Substitutions in an antibody Fv directed at a flavin reductase

A serine in the last turn of a helix, just ahead of a glycine-led loop, marked the site considered here on a flavin reductase from Micromonosporaceae. All structures were computational predictions, and the effect of each substitution was calculated at the modelled interface rather than measured.

The target sequence, possibly a single domain of the protein, was: MEEHLPERPSWDCGKCGEAWPCAIAKVNLSIEYLGGRSALLLYLGIQHWEAFDDYTASGAIPADLHERFLGWVR

The starting antibody Fv was: VH: QVQLVQSGAEVKKPGSSVKVSCKASGYTSDYSGISWVRQAPGQGLEYLGYINEGFRLKNYNDKFKGRVTITADKSTSTAYMELSSLRSEDTAVYYCARHDYKDGKELDQVWGQGTMVTVSS VL: DVVMTQSPLSLPVTLGQPASISCRSSQSSSSIFLPPVYYWFQQRPGQSPRRLIYKASNRDSGVPDRFSGSGSGTDFTLKISRVEAEDVGVYYCMQLFESTRTFGQGTKLEIK

This is the structural model for those sequences.
Amino acid sequence: MEEHLPERPSWDCGKCGEAWPCAIAKVNLSIEYLGGRSALLLYLGIQHWEAFDDYTASGAIPADLHERFLGWVR
Amino acid sequence: QVQLVQSGAEVKKPGSSVKVSCKASGYTSDYSGISWVRQAPGQGLEYLGYINEGFRLKNYNDKFKGRVTITADKSTSTAYMELSSLRSEDTAVYYCARHDYKDGKELDQVWGQGTMVTVSS
Amino acid sequence: DVVMTQSPLSLPVTLGQPASISCRSSQSSSSIFLPPVYYWFQQRPGQSPRRLIYKASNRDSGVPDRFSGSGSGTDFTLKISRVEAEDVGVYYCMQLFESTRTFGQGTKLEIK
Repeated sequence: MEEHLPERPSWDCGKCGEAWPCAIAKVNLSIEYLGGRSALLLYLGIQHWEAFDDYTASGAIPADLHERFLGWVR
Repeated sequence: QVQLVQSGAEVKKPGSSVKVSCKASGYTSDYSGISWVRQAPGQGLEYLGYINEGFRLKNYNDKFKGRVTITADKSTSTAYMELSSLRSEDTAVYYCARHDYKDGKELDQVWGQGTMVTVSS
Repeated sequence: DVVMTQSPLSLPVTLGQPASISCRSSQSSSSIFLPPVYYWFQQRPGQSPRRLIYKASNRDSGVPDRFSGSGSGTDFTLKISRVEAEDVGVYYCMQLFESTRTFGQGTKLEIK
């Protein structure tokens, strides 16, 4: 029932359990932000910083957070 | 109120392995992490690695990546650090430290009492 | 490899006087997306280390407000506004950048 949204503090997808943004979340975001690449990057940048804060607070820093959150956007 | 209790001192021969335990008591969350740090006599602190099963993350200091294995047993609230192929330079006090947070906020860090590992012939 | 350099390495201080410890990271570049995160630790004689400061300037609970952290970029400072006898020990900075944690070499604070 849940959309492909991140669960905090793990930042795993709440529906499929993959690291967010999962493949389906990427498709959904691309459709939602069609023609609005700058707005998508802003949204993802905010999520990137919030994930970094959650991981830093726990002492758990995944490699390549920038690539994971932003690098898939053309 | 959270305490970390480490296993007792060990004397080991070069080439062997040591496994140090770190048991948490008191409040724990599914997203608690444990880091391992050592201190050779008269020397500074040196990071070994980190585990947080709630985030499905492990991280090792590259200096030790081939010799250090960090694991956790959530059912007993115990983390383990194993160092293999011991050398005399590995003689140190080994500490665990707990990283925790609640409601999105970082909680105070808690340290174990330290475990002396002596490597000698 | 990142090197964290502390200054001074030995810091004799008169009781009640201020003390300042600096820490510099050899990492010259920073990502505009993910900056390094800095921490300060205290180790009193014969004790386990204790975190004082997280994220450069935030005190852990129970840390007296005479301790403060500041800095930006690659240069960070721990200040003690008025040194007390209980402050004797070794102080370490630490950088967390991506997956790597690196401690400074330590600064021994003594009462002279």

Binder residues carry the prefix H: or L: for the heavy or light chain, and target residues carry none. Numbering is sequential along each chain and follows no antibody scheme. Each candidate was made from the running best and compared with it, beginning with the starting design.

The first candidate carried L:K55Y in CDR-L2. The lysine had no assignable contacts, since the starting design could not be placed reliably on the target. Predicted binding was reduced. The variant's placement was also uncertain, leaving no structural explanation, and the lysine was kept.

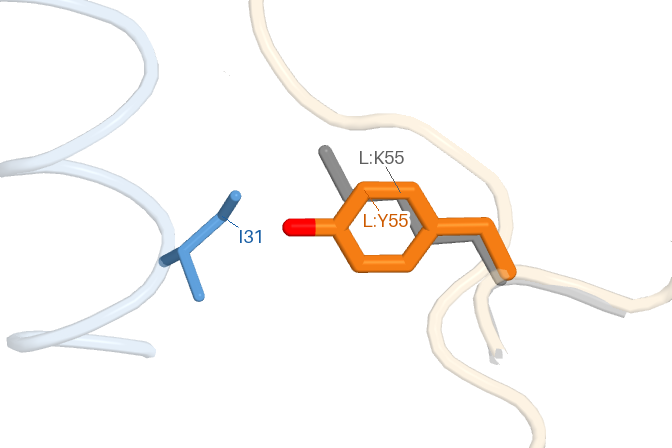
L:K55Y is shown with target Ile31, the old binder laid onto the new pose, with the old side chain gray, the new one orange and the target blue. These views use one predicted model apiece and draw its polar contacts as dashes; some don't hold up in repeat predictions, and the text doesn't count them.

H:H99N replaced a CDR-H3 histidine whose contacts were likewise undefined. This substitution was computed to be favorable and gave the new running best. The complex now had a defined arrangement, with H:Asn99 against Ser58, suggesting that a compact polar side chain suited the end of the helix.

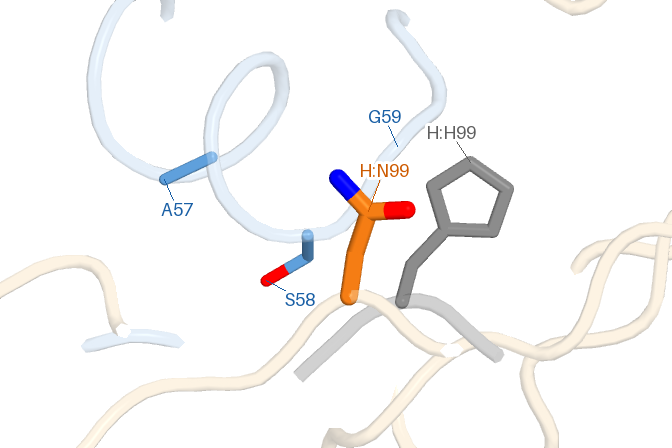
H:H99N is shown with target Ala57, Ser58 and Gly59.

In H:Y31D + L:D60A + L:E98G, the tyrosine had rested on Pro9 and Ser10, and the aspartate had made no persistent contact. The glutamate had touched Ala63 while forming a main-chain hydrogen bond with Ile61. The candidate was predicted to bind worse and was set aside. H:Asp31 reached only Pro9, L:Gly98 kept the hydrogen bond but lost Ala63, and L:Leu34 shifted from Phe52 to Ile61. Reduced packing by the smaller residues was a plausible cause.

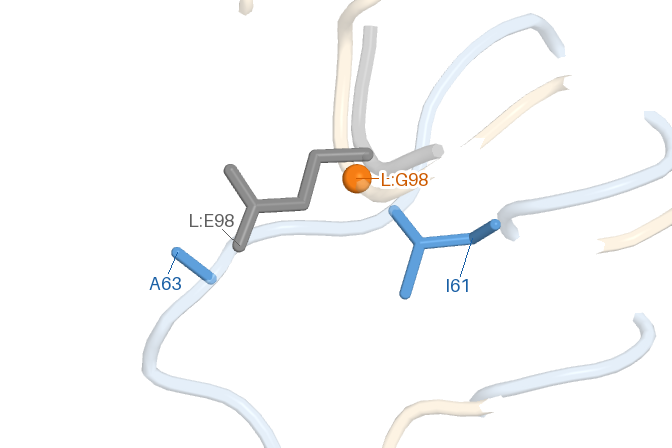
L:E98G is shown with target Ile61 and Ala63.

H:N99M exchanged the asparagine beside Ser58 for methionine. The calculation disfavored it, so asparagine stayed. The binder could no longer be positioned with confidence, perhaps because a longer, nonpolar side chain fitted poorly among the exposed polar groups at the helix end.

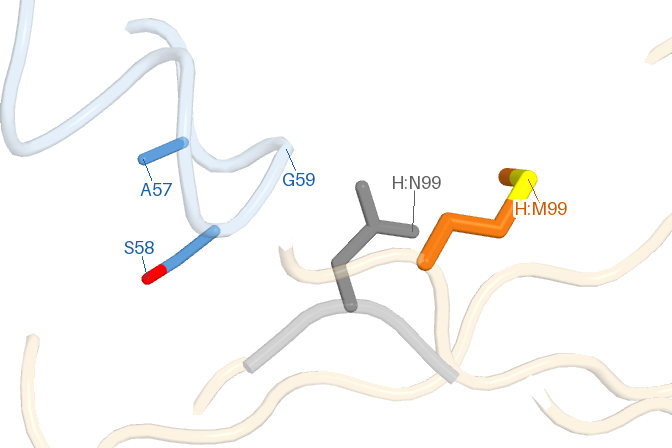
H:N99M appears alongside target Ala57, Ser58 and Gly59.

L:L34Y altered a CDR-L1 leucine that lay against Phe52 and Ala63. The variant was expected to be a weaker binder and was dropped. Its orientation on the target was also unresolved, so crowding by the rigid ring remained only a conjecture.

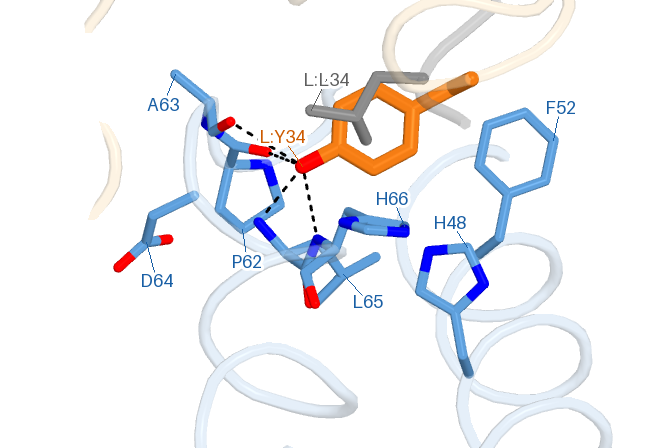
L:L34Y is shown with target residues including Phe52, Ala63, Leu65 and His66.

L:R101Q removed a CDR-L3 arginine that hydrogen-bonded to the backbone of Gly59. Predicted binding was greatly improved, and the substitution was carried forward. The glutamine only grazed Gly59, but H:Leu57 now met Pro62, L:Phe33 met Leu70, and L:Leu96 met Ala60. The arginine's bulk and charge may have kept this largely nonpolar loop from settling against the binder, at a cost greater than its hydrogen bond repaid.

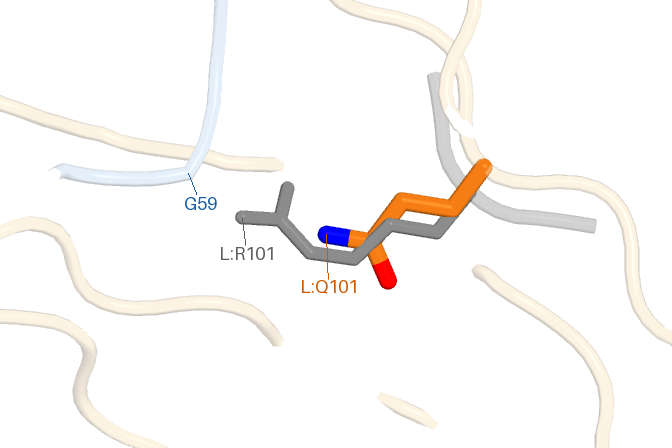
L:R101Q is shown beside target Gly59.

H:Y101I + L:L34N changed a tyrosine in contact with Pro9, Asp54 and Ala57, and the leucine that by then touched Phe52, Ala63 and His66. The pair was favored by the calculation and entered the running best. H:Ile101 kept the tyrosine's partners, whereas L:Asn34 made only marginal contact with Phe52 and Ala63. Ser58 gained a hydrogen bond from the H:Tyr31 backbone and lost one from H:Tyr50, while H:Leu57 left Tyr55. Isoleucine may have filled its niche more economically, although neither substitution was tested alone.

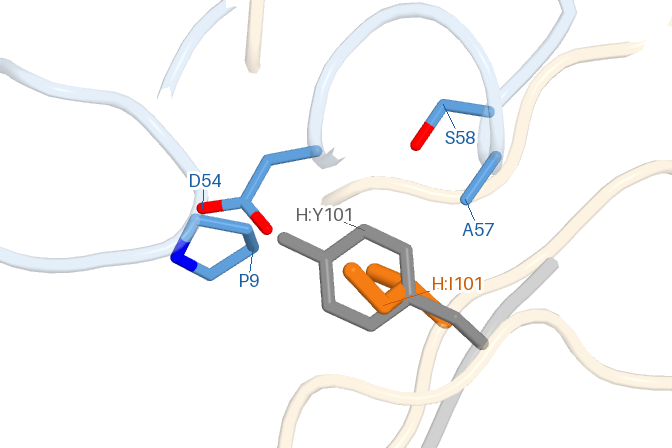
H:Y101I is shown with target Pro9, Asp54, Ala57 and Ser58.

In H:N52H + H:N99F + H:I101R, H:Asn52 had brushed Ser58, H:Asn99 had lain against Ser58 and Gly59, and the isoleucine had covered Pro9, Asp54 and Ala57. This candidate was predicted to bind far worse and was rejected. H:Arg101 formed a salt bridge with Asp54, and the light chain gained hydrogen bonds to the backbones of Thr56 and Ala57. However, the arginine lost Pro9, H:Phe99 lost Gly59, and Ser58 lost its hydrogen bonds with H:Tyr31 and H:Tyr50. The larger side chains probably disturbed the fit around Ser58 more than the new polar contacts could offset.

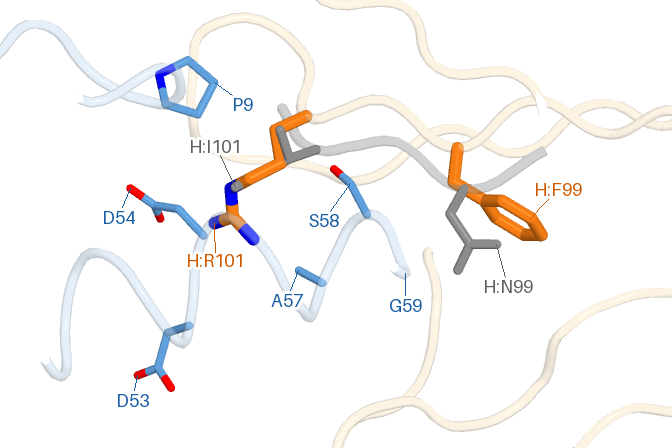
H:I101R + H:N99F are shown with target residues including Pro9, Asp54, Ser58 and Gly59.

H:F55L + H:K102E + L:N34M replaced a phenylalanine touching Pro9, Ser10, Tyr55 and Ser58, a lysine without a stable partner, and the loosely engaged CDR-L1 asparagine. The result was expected to be a stronger binder and became the running best. L:Met34 reached Phe52, Ala63, Leu65 and His66, H:Leu55 retained Ser10 and Tyr55, and H:Glu102 remained unengaged. H:Leu57 returned to Tyr55, and L:Ser99 hydrogen-bonded to the Ile61 backbone. Flexible, nonpolar methionine seemed well matched to its patch, but its share of the gain could not be separated.

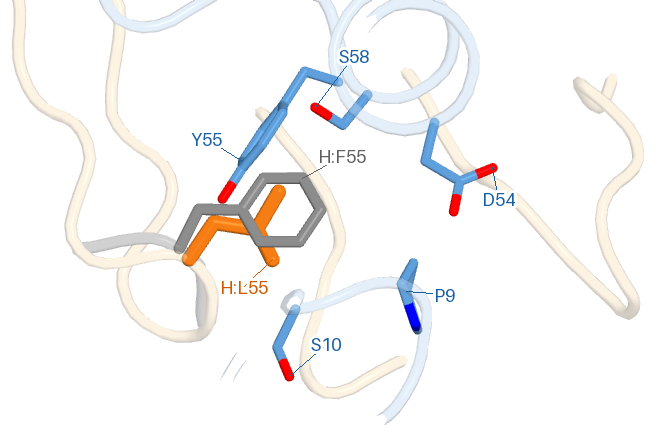
H:F55L appears with target Pro9, Ser10, Asp54, Tyr55 and Ser58.

L:I32Y + L:P35Y targeted an isoleucine at the fringe of Trp49 and a proline set against Trp49 and Phe52. The combination was computed to be unfavorable and was not kept. L:Tyr32 engaged Trp49, but L:Tyr35 held only Phe52, L:Met34 lost Leu65, and H:Leu57 lost Tyr55. Proline restricts the backbone, so its removal may have loosened the loop that presented the methionine.

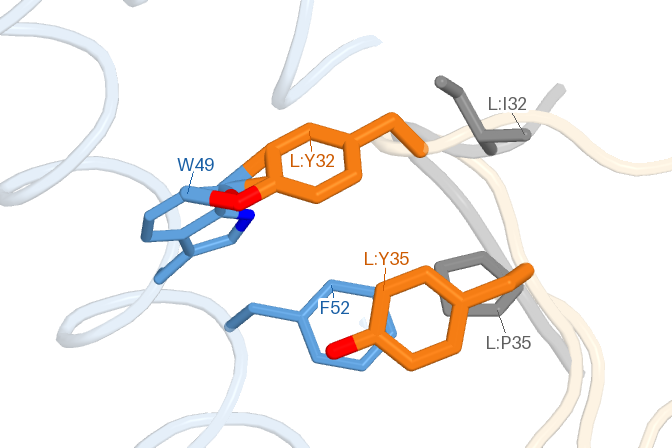
L:P35Y + L:I32Y are shown with target Trp49 and Phe52.

In L:L96S + L:E98Y, the leucine had covered Gly59 and Ala60, and the glutamate had held Ile61 and Ala63. Predicted binding was sharply reduced, and both original residues stayed. L:Ser96 made no lasting contact, L:Tyr98 touched Ala63 without the main-chain bond to Ile61, and L:Met34 lost Ala63. CDR-L3 had apparently given up both nonpolar packing and backbone pairing along the target loop.

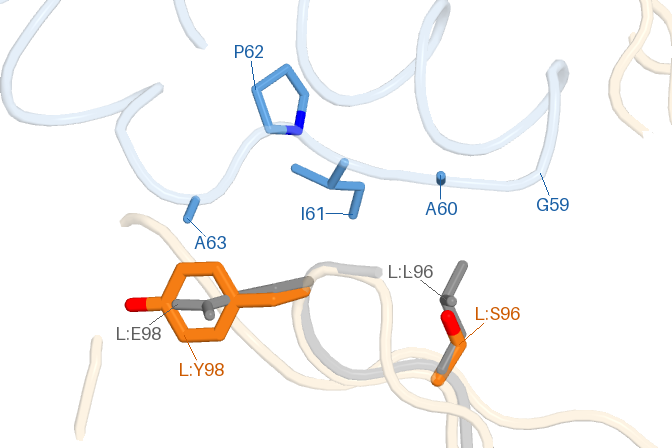
L:E98Y + L:L96S are shown with the target segment from Gly59 to Ala63.

H:L55Q placed an amide where leucine had contacted Ser10 and Tyr55. Predicted binding was essentially unchanged, and leucine was retained. The glutamine kept Tyr55 and exchanged the Ser10 contact for a hydrogen bond to the Pro9 backbone, seemingly an even trade.

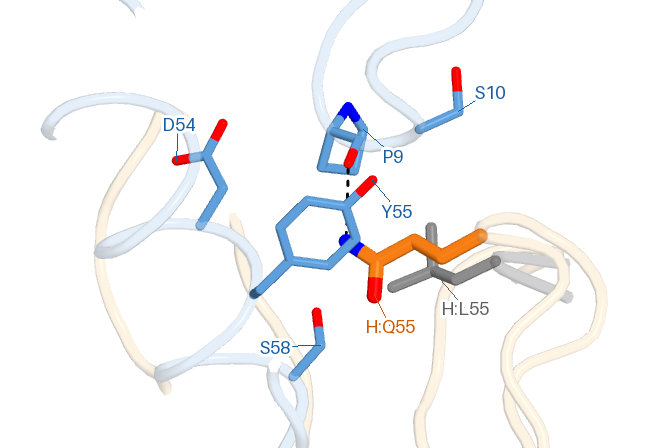
H:L55Q is shown with target residues including Pro9, Ser10 and Tyr55.

H:Y31D + H:I101Y + L:E98G revisited the tyrosine on Pro9 and Ser10, the isoleucine on Pro9, Asp54 and Ala57, and the glutamate at Ile61 and Ala63. The calculation disfavored this candidate, leaving the running best in place. H:Tyr101 added a hydrogen bond to Asp54, but H:Asp31 lost Ser10, L:Gly98 lost Ala63, and L:Met34 moved from Leu65 and His66 to Ile61. The resemblance to the earlier candidate containing H:Y31D + L:E98G suggested that at least one of those two was costly.

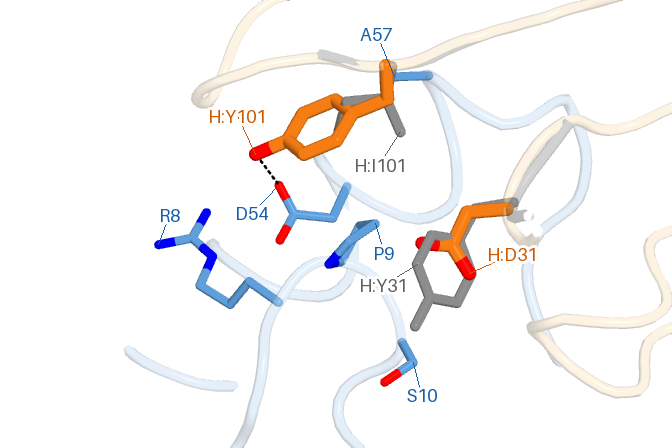
H:I101Y + H:Y31D appear with target Arg8, Pro9, Ser10, Asp54 and Ala57.

H:N99P + L:Y39F changed the asparagine at Ser58 and Gly59 and a tyrosine that only skimmed Thr56. The variant was predicted to bind worse and was discarded. H:Pro99 contacted Ala57 and Ser58, and L:Phe39 stayed at the edge of Thr56. Although H:Gly33 gained a main-chain bond with Ser58, H:Ile101 lost Pro9 and Asp54, and H:Leu57 lost Tyr55. The proline may have reshaped CDR-H3, though a cost from the missing hydroxyl was not excluded.

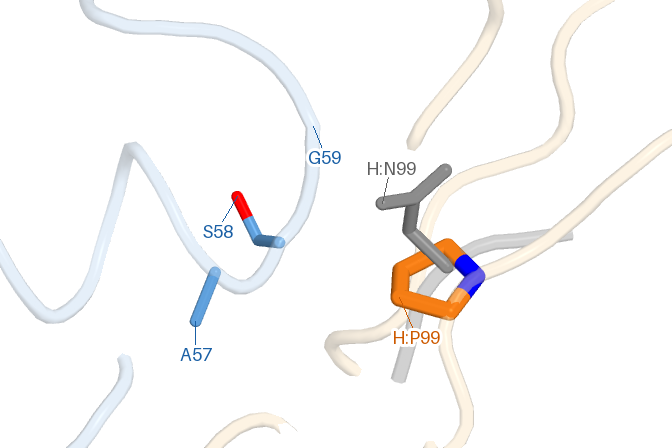
H:N99P is shown with target Ala57, Ser58 and Gly59.

L:F33Y added a hydroxyl to a phenylalanine that leaned on His66 and hydrogen-bonded to His48 through its own backbone. The substitution was computed to be about neutral and was not adopted. Tyrosine made the same contacts, implying that the hydroxyl found no useful partner.

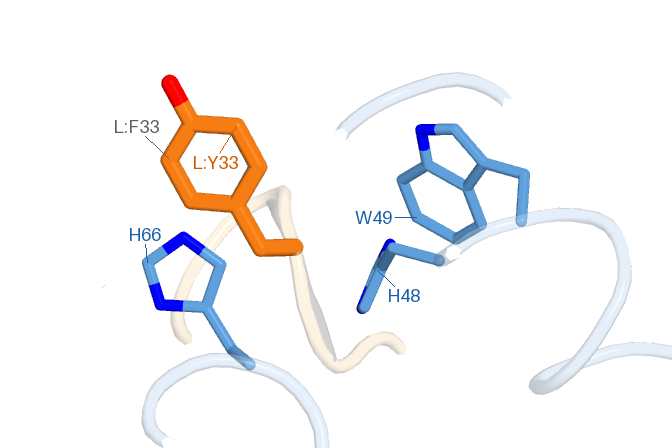
L:F33Y is shown with target His48, Trp49 and His66.

The best design overall differed from the start by H:F55L + H:H99N + H:Y101I + H:K102E + L:L34M + L:R101Q. It had a confidently modelled interface and was predicted to bind far better than the starting design.

Its sequence was: VH: QVQLVQSGAEVKKPGSSVKVSCKASGYTSDYSGISWVRQAPGQGLEYLGYINEGLRLKNYNDKFKGRVTITADKSTSTAYMELSSLRSEDTAVYYCARNDIEDGKELDQVWGQGTMVTVSS VL: DVVMTQSPLSLPVTLGQPASISCRSSQSSSSIFMPPVYYWFQQRPGQSPRRLIYKASNRDSGVPDRFSGSGSGTDFTLKISRVEAEDVGVYYCMQLFESTQTFGQGTKLEIK

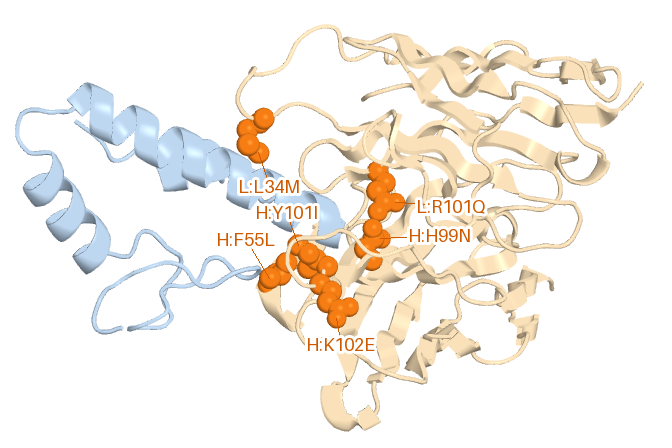
The whole final complex is shown with the target pale blue, the binder pale orange and the side chains that differ from the start as orange spheres.

Taken together, the predictions favored a binder that closely enclosed Ser58 and the loop following it. The clearest evidence, from single substitutions, supported neutral amides at H:Asn99 and L:Gln101. Around them, H:Tyr50 hydrogen-bonded to the Ser58 backbone, H:Leu57 and L:Leu96 supplied nonpolar cover for the loop, and L:Glu98 and L:Ser99 bonded to the backbone of Ile61, while H:Arg56 formed a salt bridge with Asp12. Evidence for the flanks came mostly from combined substitutions and was less certain. It pointed to aromatic H:Tyr31 and aliphatic H:Ile101 near Pro9, and to flexible L:Met34 and rigid L:Pro35 near Phe52. H:Leu55 tolerated glutamine, and L:Phe33 tolerated tyrosine. The calculations argued against larger residues or proline in place of H:Asn99, arginine in place of L:Gln101, tyrosine at the L:Met34 position, and salt bridges or hydrogen bonds gained at the expense of the surrounding fit.